# Editing a nanobody against a Brassicaceae exonuclease domain protein

The target is a 3'-5' exonuclease domain-containing protein from Brassicaceae.

Target sequence, possibly a single domain of the protein: MYRPPLYKLGGARIQTTVVYKSNNDPIDDIVQTFLSNAGNKKKIIGLRTERAQNERRKYQTALLQLCDGDHCLIVQVPEDKNLPHSLFNFLNLPDFSFVGIGINKTLANLENEIGLTCSNAVEVGSSSWDLLNKTEKKCRIVRKFVSVTKPTSAISQDWKYLFFPNQIELATANCLLCIQNWEHAHGYKLIDSRRLFVFFSFFV

Starting nanobody, numbered sequentially rather than by an antibody scheme: EVQLQASGGGLVQAGGSLRLSCAASRSLSSIISAGWYRQAPGKQRELVASISSSGITLYPDSVKGRFAISRDNAENTVYLQMNSLKPEDTAVYYCNTLDSRARQFWGQGTQVTVSS

The predicted pose of the binder on its target:
Amino acid sequence: MYRPPLYKLGGARIQTTVVYKSNNDPIDDIVQTFLSNAGNKKKIIGLRTERAQNERRKYQTALLQLCDGDHCLIVQVPEDKNLPHSLFNFLNLPDFSFVGIGINKTLANLENEIGLTCSNAVEVGSSSWDLLNKTEKKCRIVRKFVSVTKPTSAISQDWKYLFFPNQIELATANCLLCIQNWEHAHGYKLIDSRRLFVFFSFFV
Amino acid sequence: EVQLQASGGGLVQAGGSLRLSCAASRSLSSIISAGWYRQAPGKQRELVASISSSGITLYPDSVKGRFAISRDNAENTVYLQMNSLKPEDTAVYYCNTLDSRARQFWGQGTQVTVSS
Repeated sequence: MYRPPLYKLGGARIQTTVVYKSNNDPIDDIVQTFLSNAGNKKKIIGLRTERAQNERRKYQTALLQLCDGDHCLIVQVPEDKNLPHSLFNFLNLPDFSFVGIGINKTLANLENEIGLTCSNAVEVGSSSWDLLNKTEKKCRIVRKFVSVTKPTSAISQDWKYLFFPNQIELATANCLLCIQNWEHAHGYKLIDSRRLFVFFSFFV
Repeated sequence: EVQLQASGGGLVQAGGSLRLSCAASRSLSSIISAGWYRQAPGKQRELVASISSSGITLYPDSVKGRFAISRDNAENTVYLQMNSLKPEDTAVYYCNTLDSRARQFWGQGTQVTVSS
């Protein structure tokens, strides 16, 4: 019997599936979960990557995250870059919108590095998160939404390894932010002044 | 599917040391990481130490330099060496493991009480 990780992030409840290198069997099942989520009426999928340096000091994509607001898939990119066909097909479905912060650069990197394309991508920020904060301040805001102690070493934020539960929670939260930015921009859940005030209070 | 047995808690004076043990019912070679968490009355459970399958460790600032996590794959056991203990370290200590499917398994708590 599984006890899948469930993260409470800013009022959202996200069930996260992690696919480590050399074990991509769950990807097909989670893609089906995304396809069959009746609660995602707008067919919006948050898309994010995390990058890490390889042995040659060159940044490359280490993680790919997809989130529909109920489920999150975190894929650790394997060394051979071999990912299931179902993931490639999903990213190119015309009915779904894949939303991300800095998504054009993210997709350029994914195409160059692993040949992965996305047909229907939507940019959702140069948000105040990107303009006001580097990674440190962004991580601080996300930590306020989570109940897990912040990792205190540089290794815990090194996405090459994905060894610790708080890294998984942070990667989930980072992907969820893409959906929240889309909702803010499109009024799906109208952003009132209290929500905007809370975000600016943390930056200033 | 993984059973964890934590032991080694007790009463100790401030400045003292304790060593906690967490015995696993399955091989530690199948896990991604193991860790120790603690919970004081009225507080949230917090990370104290984690160790990866490759031996990479993680500590919060509150215990760094005083606590050391290690593991013995032959004995399927994870250890927490706690030195220079303070009254603020008083809590129930829990061990956990993270497996290759990112599932978490938790042991029963062991009480640590630091008097002064």

All structures and effects on binding here are computed predictions, not measurements.

1. Four binder edits come together: A to V at position 34, S to N at position 53, L to M at position 98 and A to V at position 102. For this variant, we'd expect stronger binding than the starting design's. In CDR3, A102 reaches only the target's V18, while the branched V102 also meets P5, Y20 and I168. Nearby, M98 keeps leucine's contacts with target P165 and I168 but trades F163 for F164. N53 in CDR2 just grazes target F163, and position 34 in CDR1 makes no lasting contact either way. Fuller coverage of a hydrophobic patch is a plausible reason, though no single edit can take the credit. All four carry forward as the running best.

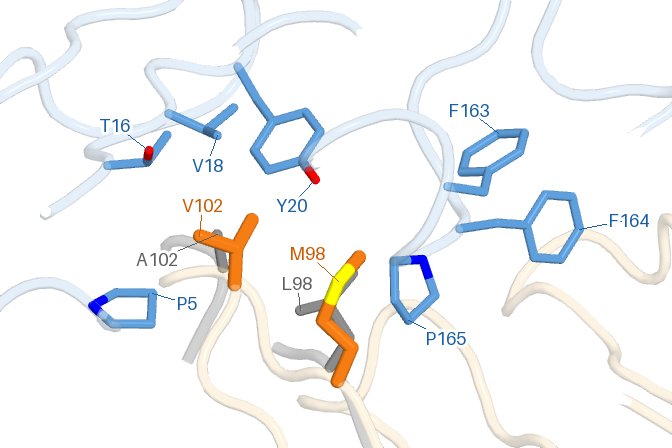
L to M at position 98 and A to V at position 102, with old side chains gray, new ones orange and target residues, including V18, Y20 and F164, blue. The close-ups each come from a single predicted structure, whose polar contacts are dashed; the text goes by what most predictions agree on, which may be fewer bonds.

2. After V to P at position 102, the binder is predicted to hold the target far more loosely than the running best does. Valine nestles against the target's P5, V18, Y20 and I168, whereas the proline variant cannot be placed on the target with confidence. Proline is also nonpolar, but its ring restricts the backbone and removes an amide hydrogen, so it may distort this part of CDR3. V102 stays.

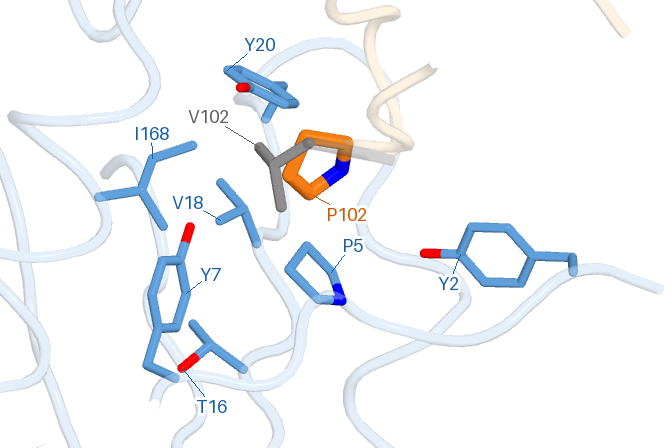
V to P at position 102, among target residues including P5, Y7, V18 and I168.

3. The binder bearing S to T at position 54 is expected to stick to the target better than the running best. Both residues only brush the target's F163 from CDR2, although the binder shifts its seating on the target. The extra methyl group may encourage that shift, but the local contacts don't explain the gain. T54 carries forward.

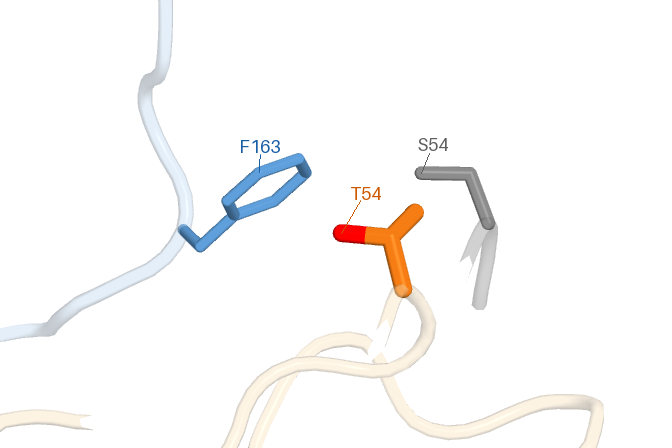
S to T at position 54, beside target F163.

4. With S to I at position 33, predicted binding is severely compromised. This CDR1 serine forms a hydrogen bond to the backbone of target F163 and rests against F164. With isoleucine, no reliable binding arrangement emerges. Its side chain cannot make that bond, and its bulk probably crowds a spot where the two chains come close. The running best keeps S33.

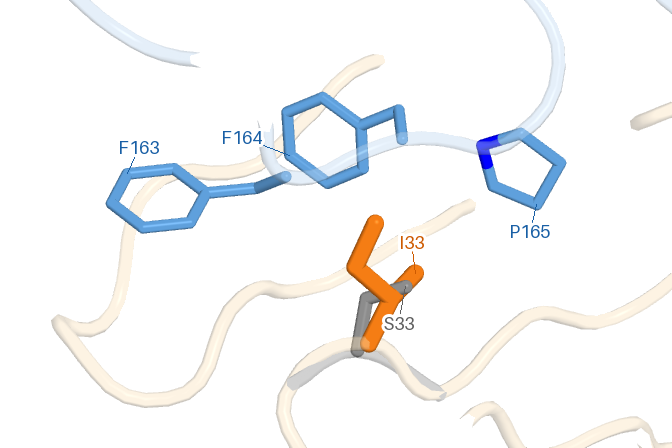
S to I at position 33, overlaid on the earlier design's pose, with target F163, F164 and P165.

5. According to the prediction, T to N at position 54 makes the binder no better or worse at holding the target. Asparagine lies against the target's F163, which threonine only skims. The fuller contact brings no clear benefit, suggesting that this position adds little to the grip on that ring. T54 stays.

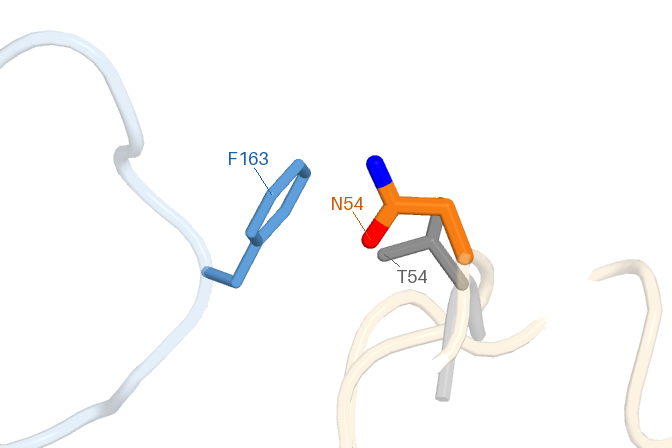
T to N at position 54, next to target F163.

6. For the variant with M to F at position 98, we'd expect weaker binding than the running best's. Phenylalanine keeps methionine's contacts with target F164, P165 and I168 and adds F163. Meanwhile, the target's Y20 loses contact with binder V102 and gains it with binder I32. The rigid ring may nudge its neighbors out of place, where flexible methionine can adapt to the available space. M98 is retained.

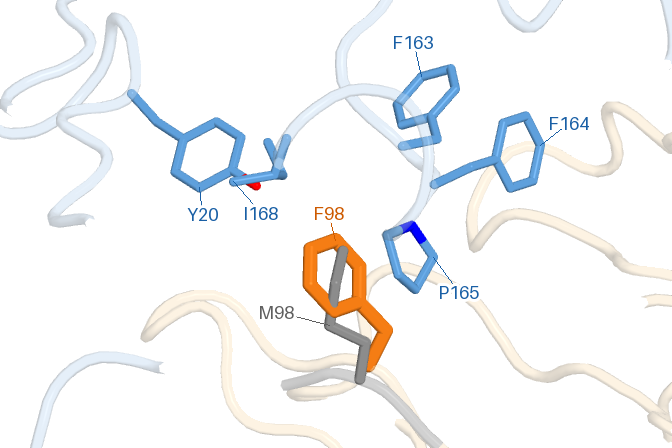
M to F at position 98, with target Y20, F163, F164, P165 and I168.

7. After S to G at position 33, the modelled binder holds on much more loosely than the running best does. Glycine removes the side chain that bonds to the target's F163 backbone and touches F164, and the variant has no dependable placement. Since both a larger and a smaller residue fare badly, crowding alone is an unlikely explanation, and serine's hydroxyl probably matters. S33 stays.

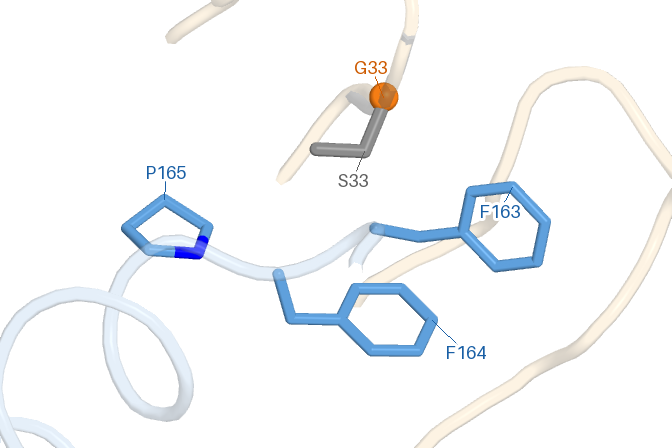
S to G at position 33, overlaid on the earlier design's pose, near target F163, F164 and P165.

8. The binder bearing Y to R at position 59 is predicted to stick better than the running best. This CDR2 edit swaps an aromatic ring for a flexible, positively charged side chain. Neither residue touches the target consistently, so the contacts offer no explanation, and any effect is presumably indirect. R59 joins the running best.

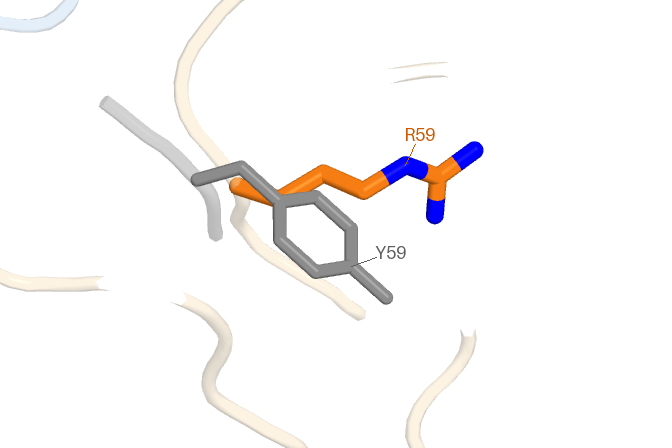
Y to R at position 59, with no target residue close enough to be drawn.

9. If V to F at position 102 were made, we'd expect binding to be compromised. Phenylalanine keeps valine's contacts with target V18, Y20 and I168, but gives up P5 and reaches L162. The binder also shifts, and its I56 loses touch with target Y161. The patch seems to suit a medium-sized hydrophobic residue, with room for a ring only at the cost of moving the binder. V102 remains.

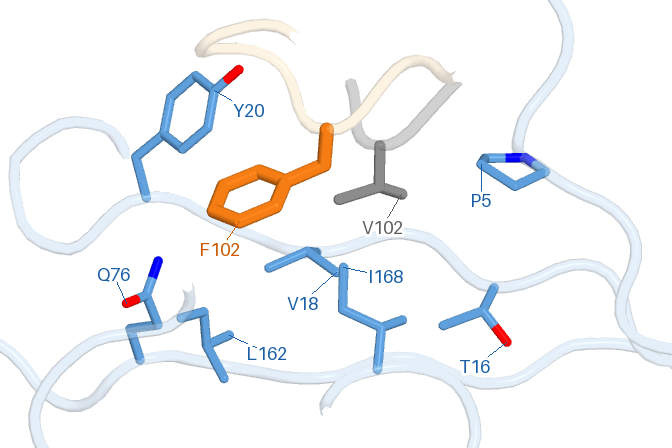
V to F at position 102, among target residues including P5, V18, Y20 and L162.

10. According to the prediction, I to F at position 31 makes the binder better at holding the target. Neither side chain has a lasting contact with the target, and elsewhere binder V102 loses its contact with target Y20. That doesn't account for the improvement, though the ring might influence how CDR1 folds. F31 carries forward.

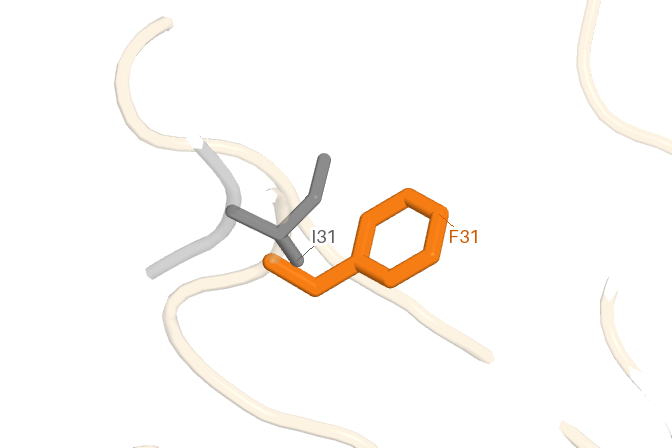
I to F at position 31, with no target residue near enough to show.

11. For the variant with I to G at position 56, we'd expect far weaker binding than the running best's. From CDR2, isoleucine presses against an aromatic cluster on the target: Y161, F163 and F164. With glycine, no convincing complex is predicted. Losing the side chain probably leaves those rings less covered, and glycine may also loosen the loop. I56 stays.

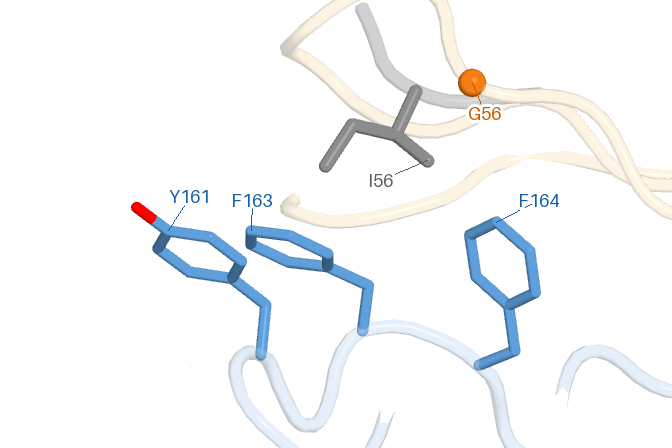
I to G at position 56, facing target Y161, F163 and F164.

12. After I to L at position 32, the binder is computed to hold on more tightly than the running best does. Both isomers sit against the target's Y20 and F163, but with leucine in CDR1, binder M98 also reaches F163. Moving the side chain's branch point may let the neighbors settle more snugly around that ring without adding bulk. L32 enters the running best.

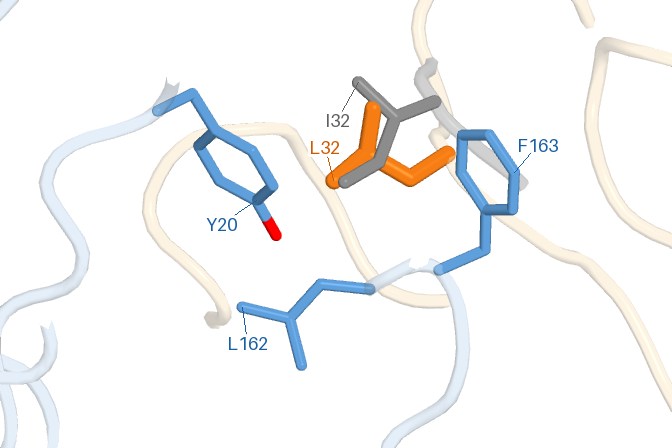
I to L at position 32, with target Y20, L162 and F163.

13. The binder bearing Q to M at position 104 is expected to stick far worse than the running best. Methionine keeps glutamine's contact with target P165 and adds P5. Elsewhere in CDR3, however, R103 loses its own contact with P5, and the backbone of V102 loses a hydrogen bond that it makes to target Y7 in the running best. Glutamine's polar amide may help hold the loop in a shape that supports both. Q104 is kept.

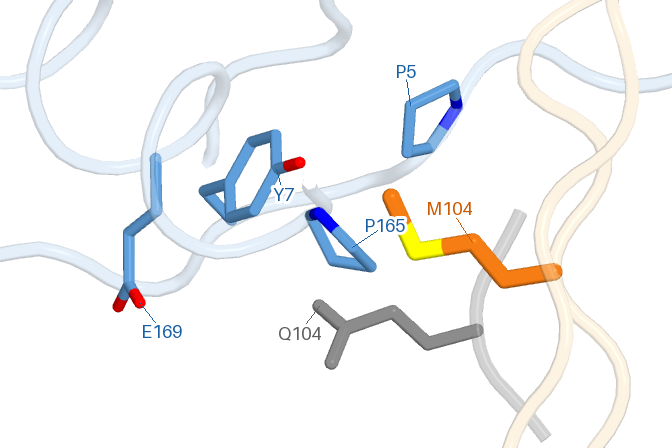
Q to M at position 104, near target P5, Y7, P165 and E169.

14. If L to Y at position 58 were made, binding would be expected to suffer badly. Leucine in CDR2 leans on the target's A154 and F164, while tyrosine finds no stable contact. Over in CDR3, the bond from V102 to target Y7 and the contact between R103 and target P5 also disappear. The larger, more polar ring may fit poorly enough to disturb the wider interface. L58 stays.

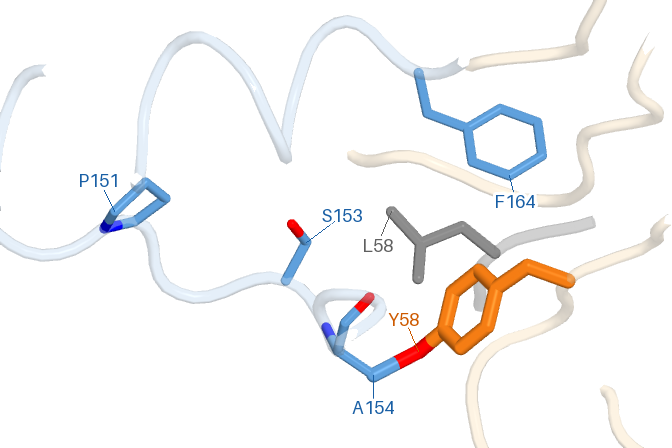
L to Y at position 58, with target P151, S153, A154 and F164.

15. According to the prediction, T to V at position 54 leaves the binder about as good at holding the target. Valine replaces threonine's hydroxyl with a methyl group and makes fuller contact with target F163. Threonine, asparagine and valine all perform similarly, so polarity appears to matter little here. The running best keeps T54.

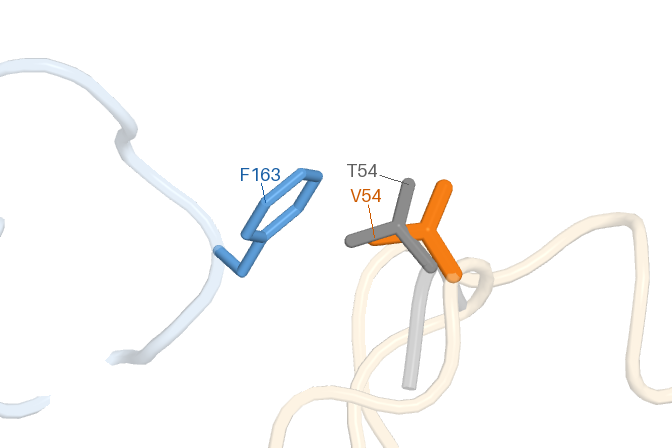
T to V at position 54, alongside target F163.

16. This trial combines S to F at position 29, L to N at position 58, R to Y at position 59 and V to L at position 102. We'd expect much weaker binding than the running best's, and the variant's placement is uncertain. S29 and R59 have no regular target contacts, though restoring Y59 undoes an earlier gain. Polar asparagine may suit target A154 and F164 poorly, and leucine may overfill valine's place by target P5, V18 and I168. These effects can't be separated, and none of the edits carries forward.

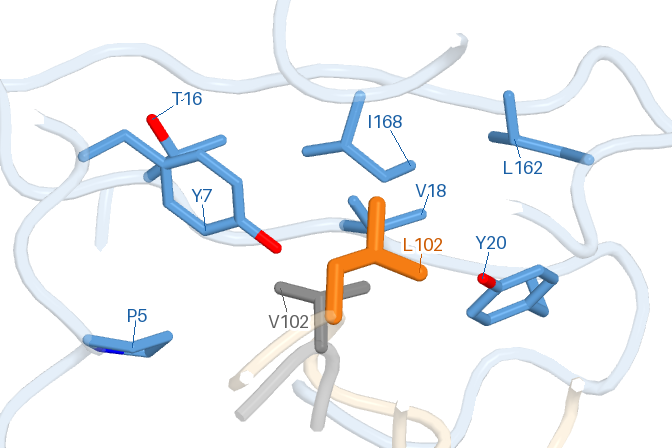
V to L at position 102, overlaid on the earlier design's pose, with target residues including P5, Y7, V18 and I168.

17. This trial combines S to H at position 50, R to K at position 59, N to G at position 96 and Q to R at position 104. After these edits, the binder is predicted to hold on far more loosely, with no trustworthy bound arrangement. In the running best, S50 sits against target F164, while Q104 rests on target P165 and N96 grazes it. Histidine could crowd F164, and glycine or arginine could unsettle CDR3, but no one edit can be blamed. All four are dropped.

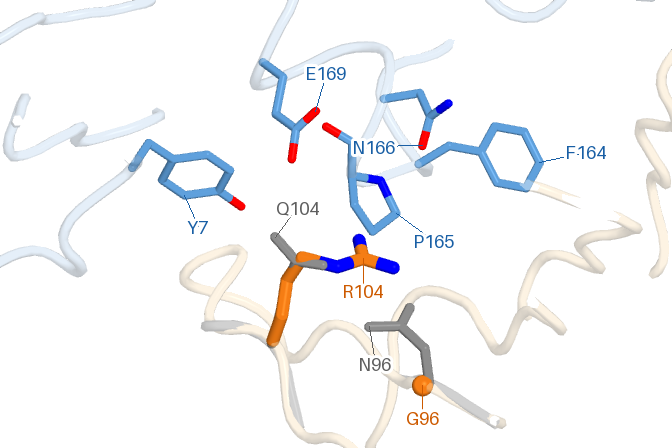
Q to R at position 104 and N to G at position 96, overlaid on the earlier design's pose, near target residues including Y7, P165 and N166.

18. The binder bearing S to M at position 33 is predicted to stick far worse than the running best. Serine's bond to the target's F163 backbone and its contact with F164 give way to a complex that cannot be modelled confidently. Methionine is more flexible than isoleucine but likewise lacks a hydroxyl, which supports the idea that this site needs a small hydrogen-bonding side chain. S33 stays.

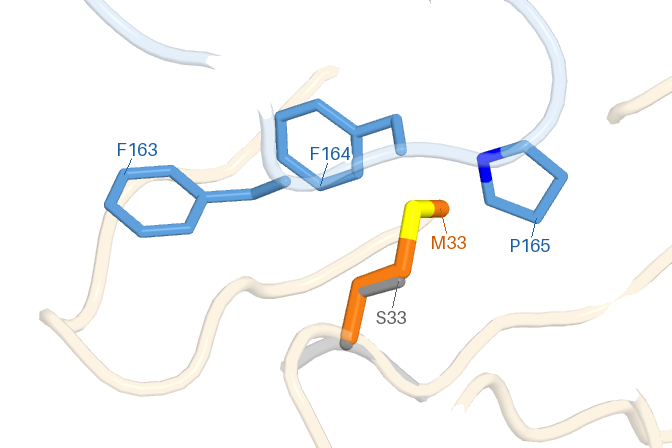
S to M at position 33, overlaid on the earlier design's pose, beside target F163, F164 and P165.

The overall best design is the one from trial 12: EVQLQASGGGLVQAGGSLRLSCAASRSLSSFLSVGWYRQAPGKQRELVASISNTGITLRPDSVKGRFAISRDNAENTVYLQMNSLKPEDTAVYYCNTMDSRVRQFWGQGTQVTVSS

It differs from the start by F31, L32, V34, N53, T54, R59, M98 and V102. Its predicted binding is far stronger, and its interface is modelled with confidence.

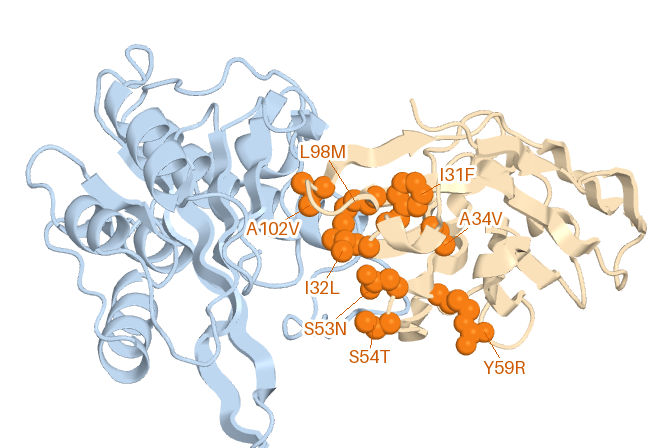
The whole final complex, with the target pale blue, the binder pale orange and side chains that differ from the start shown as orange spheres.

The predictions favor a binder that surrounds the target's F163, F164 and P165 with aliphatic side chains. Binder L32 bridges target Y20 and F163, I56 covers the aromatic cluster, L58 meets A154 and F164, and M98 spans F163, F164, P165 and I168. Small polar residues fit among them: binder S33 bonds to the target backbone, while S50 and S52 lie against F164. The framework's Y37, never edited here, adds a hydrogen bond to target N166.

In CDR3, they favor a compact valine at position 102, touching target P5, V18 and I168 with its backbone bonded to Y7, and glutamine over methionine at position 104. Binder R101 and R103 extend the interface to target Y2 and P5. Position 54 accepts threonine, asparagine or valine, and F31 and R59 are favored without lasting target contacts.

The predictions argue against replacing S33, removing the side chain at position 56, putting proline at 102, or introducing the aromatic rings tried at 58, 98 and 102. Even on this hydrophobic surface, they reward a side chain that fits with its neighbors over one that simply touches more of the target.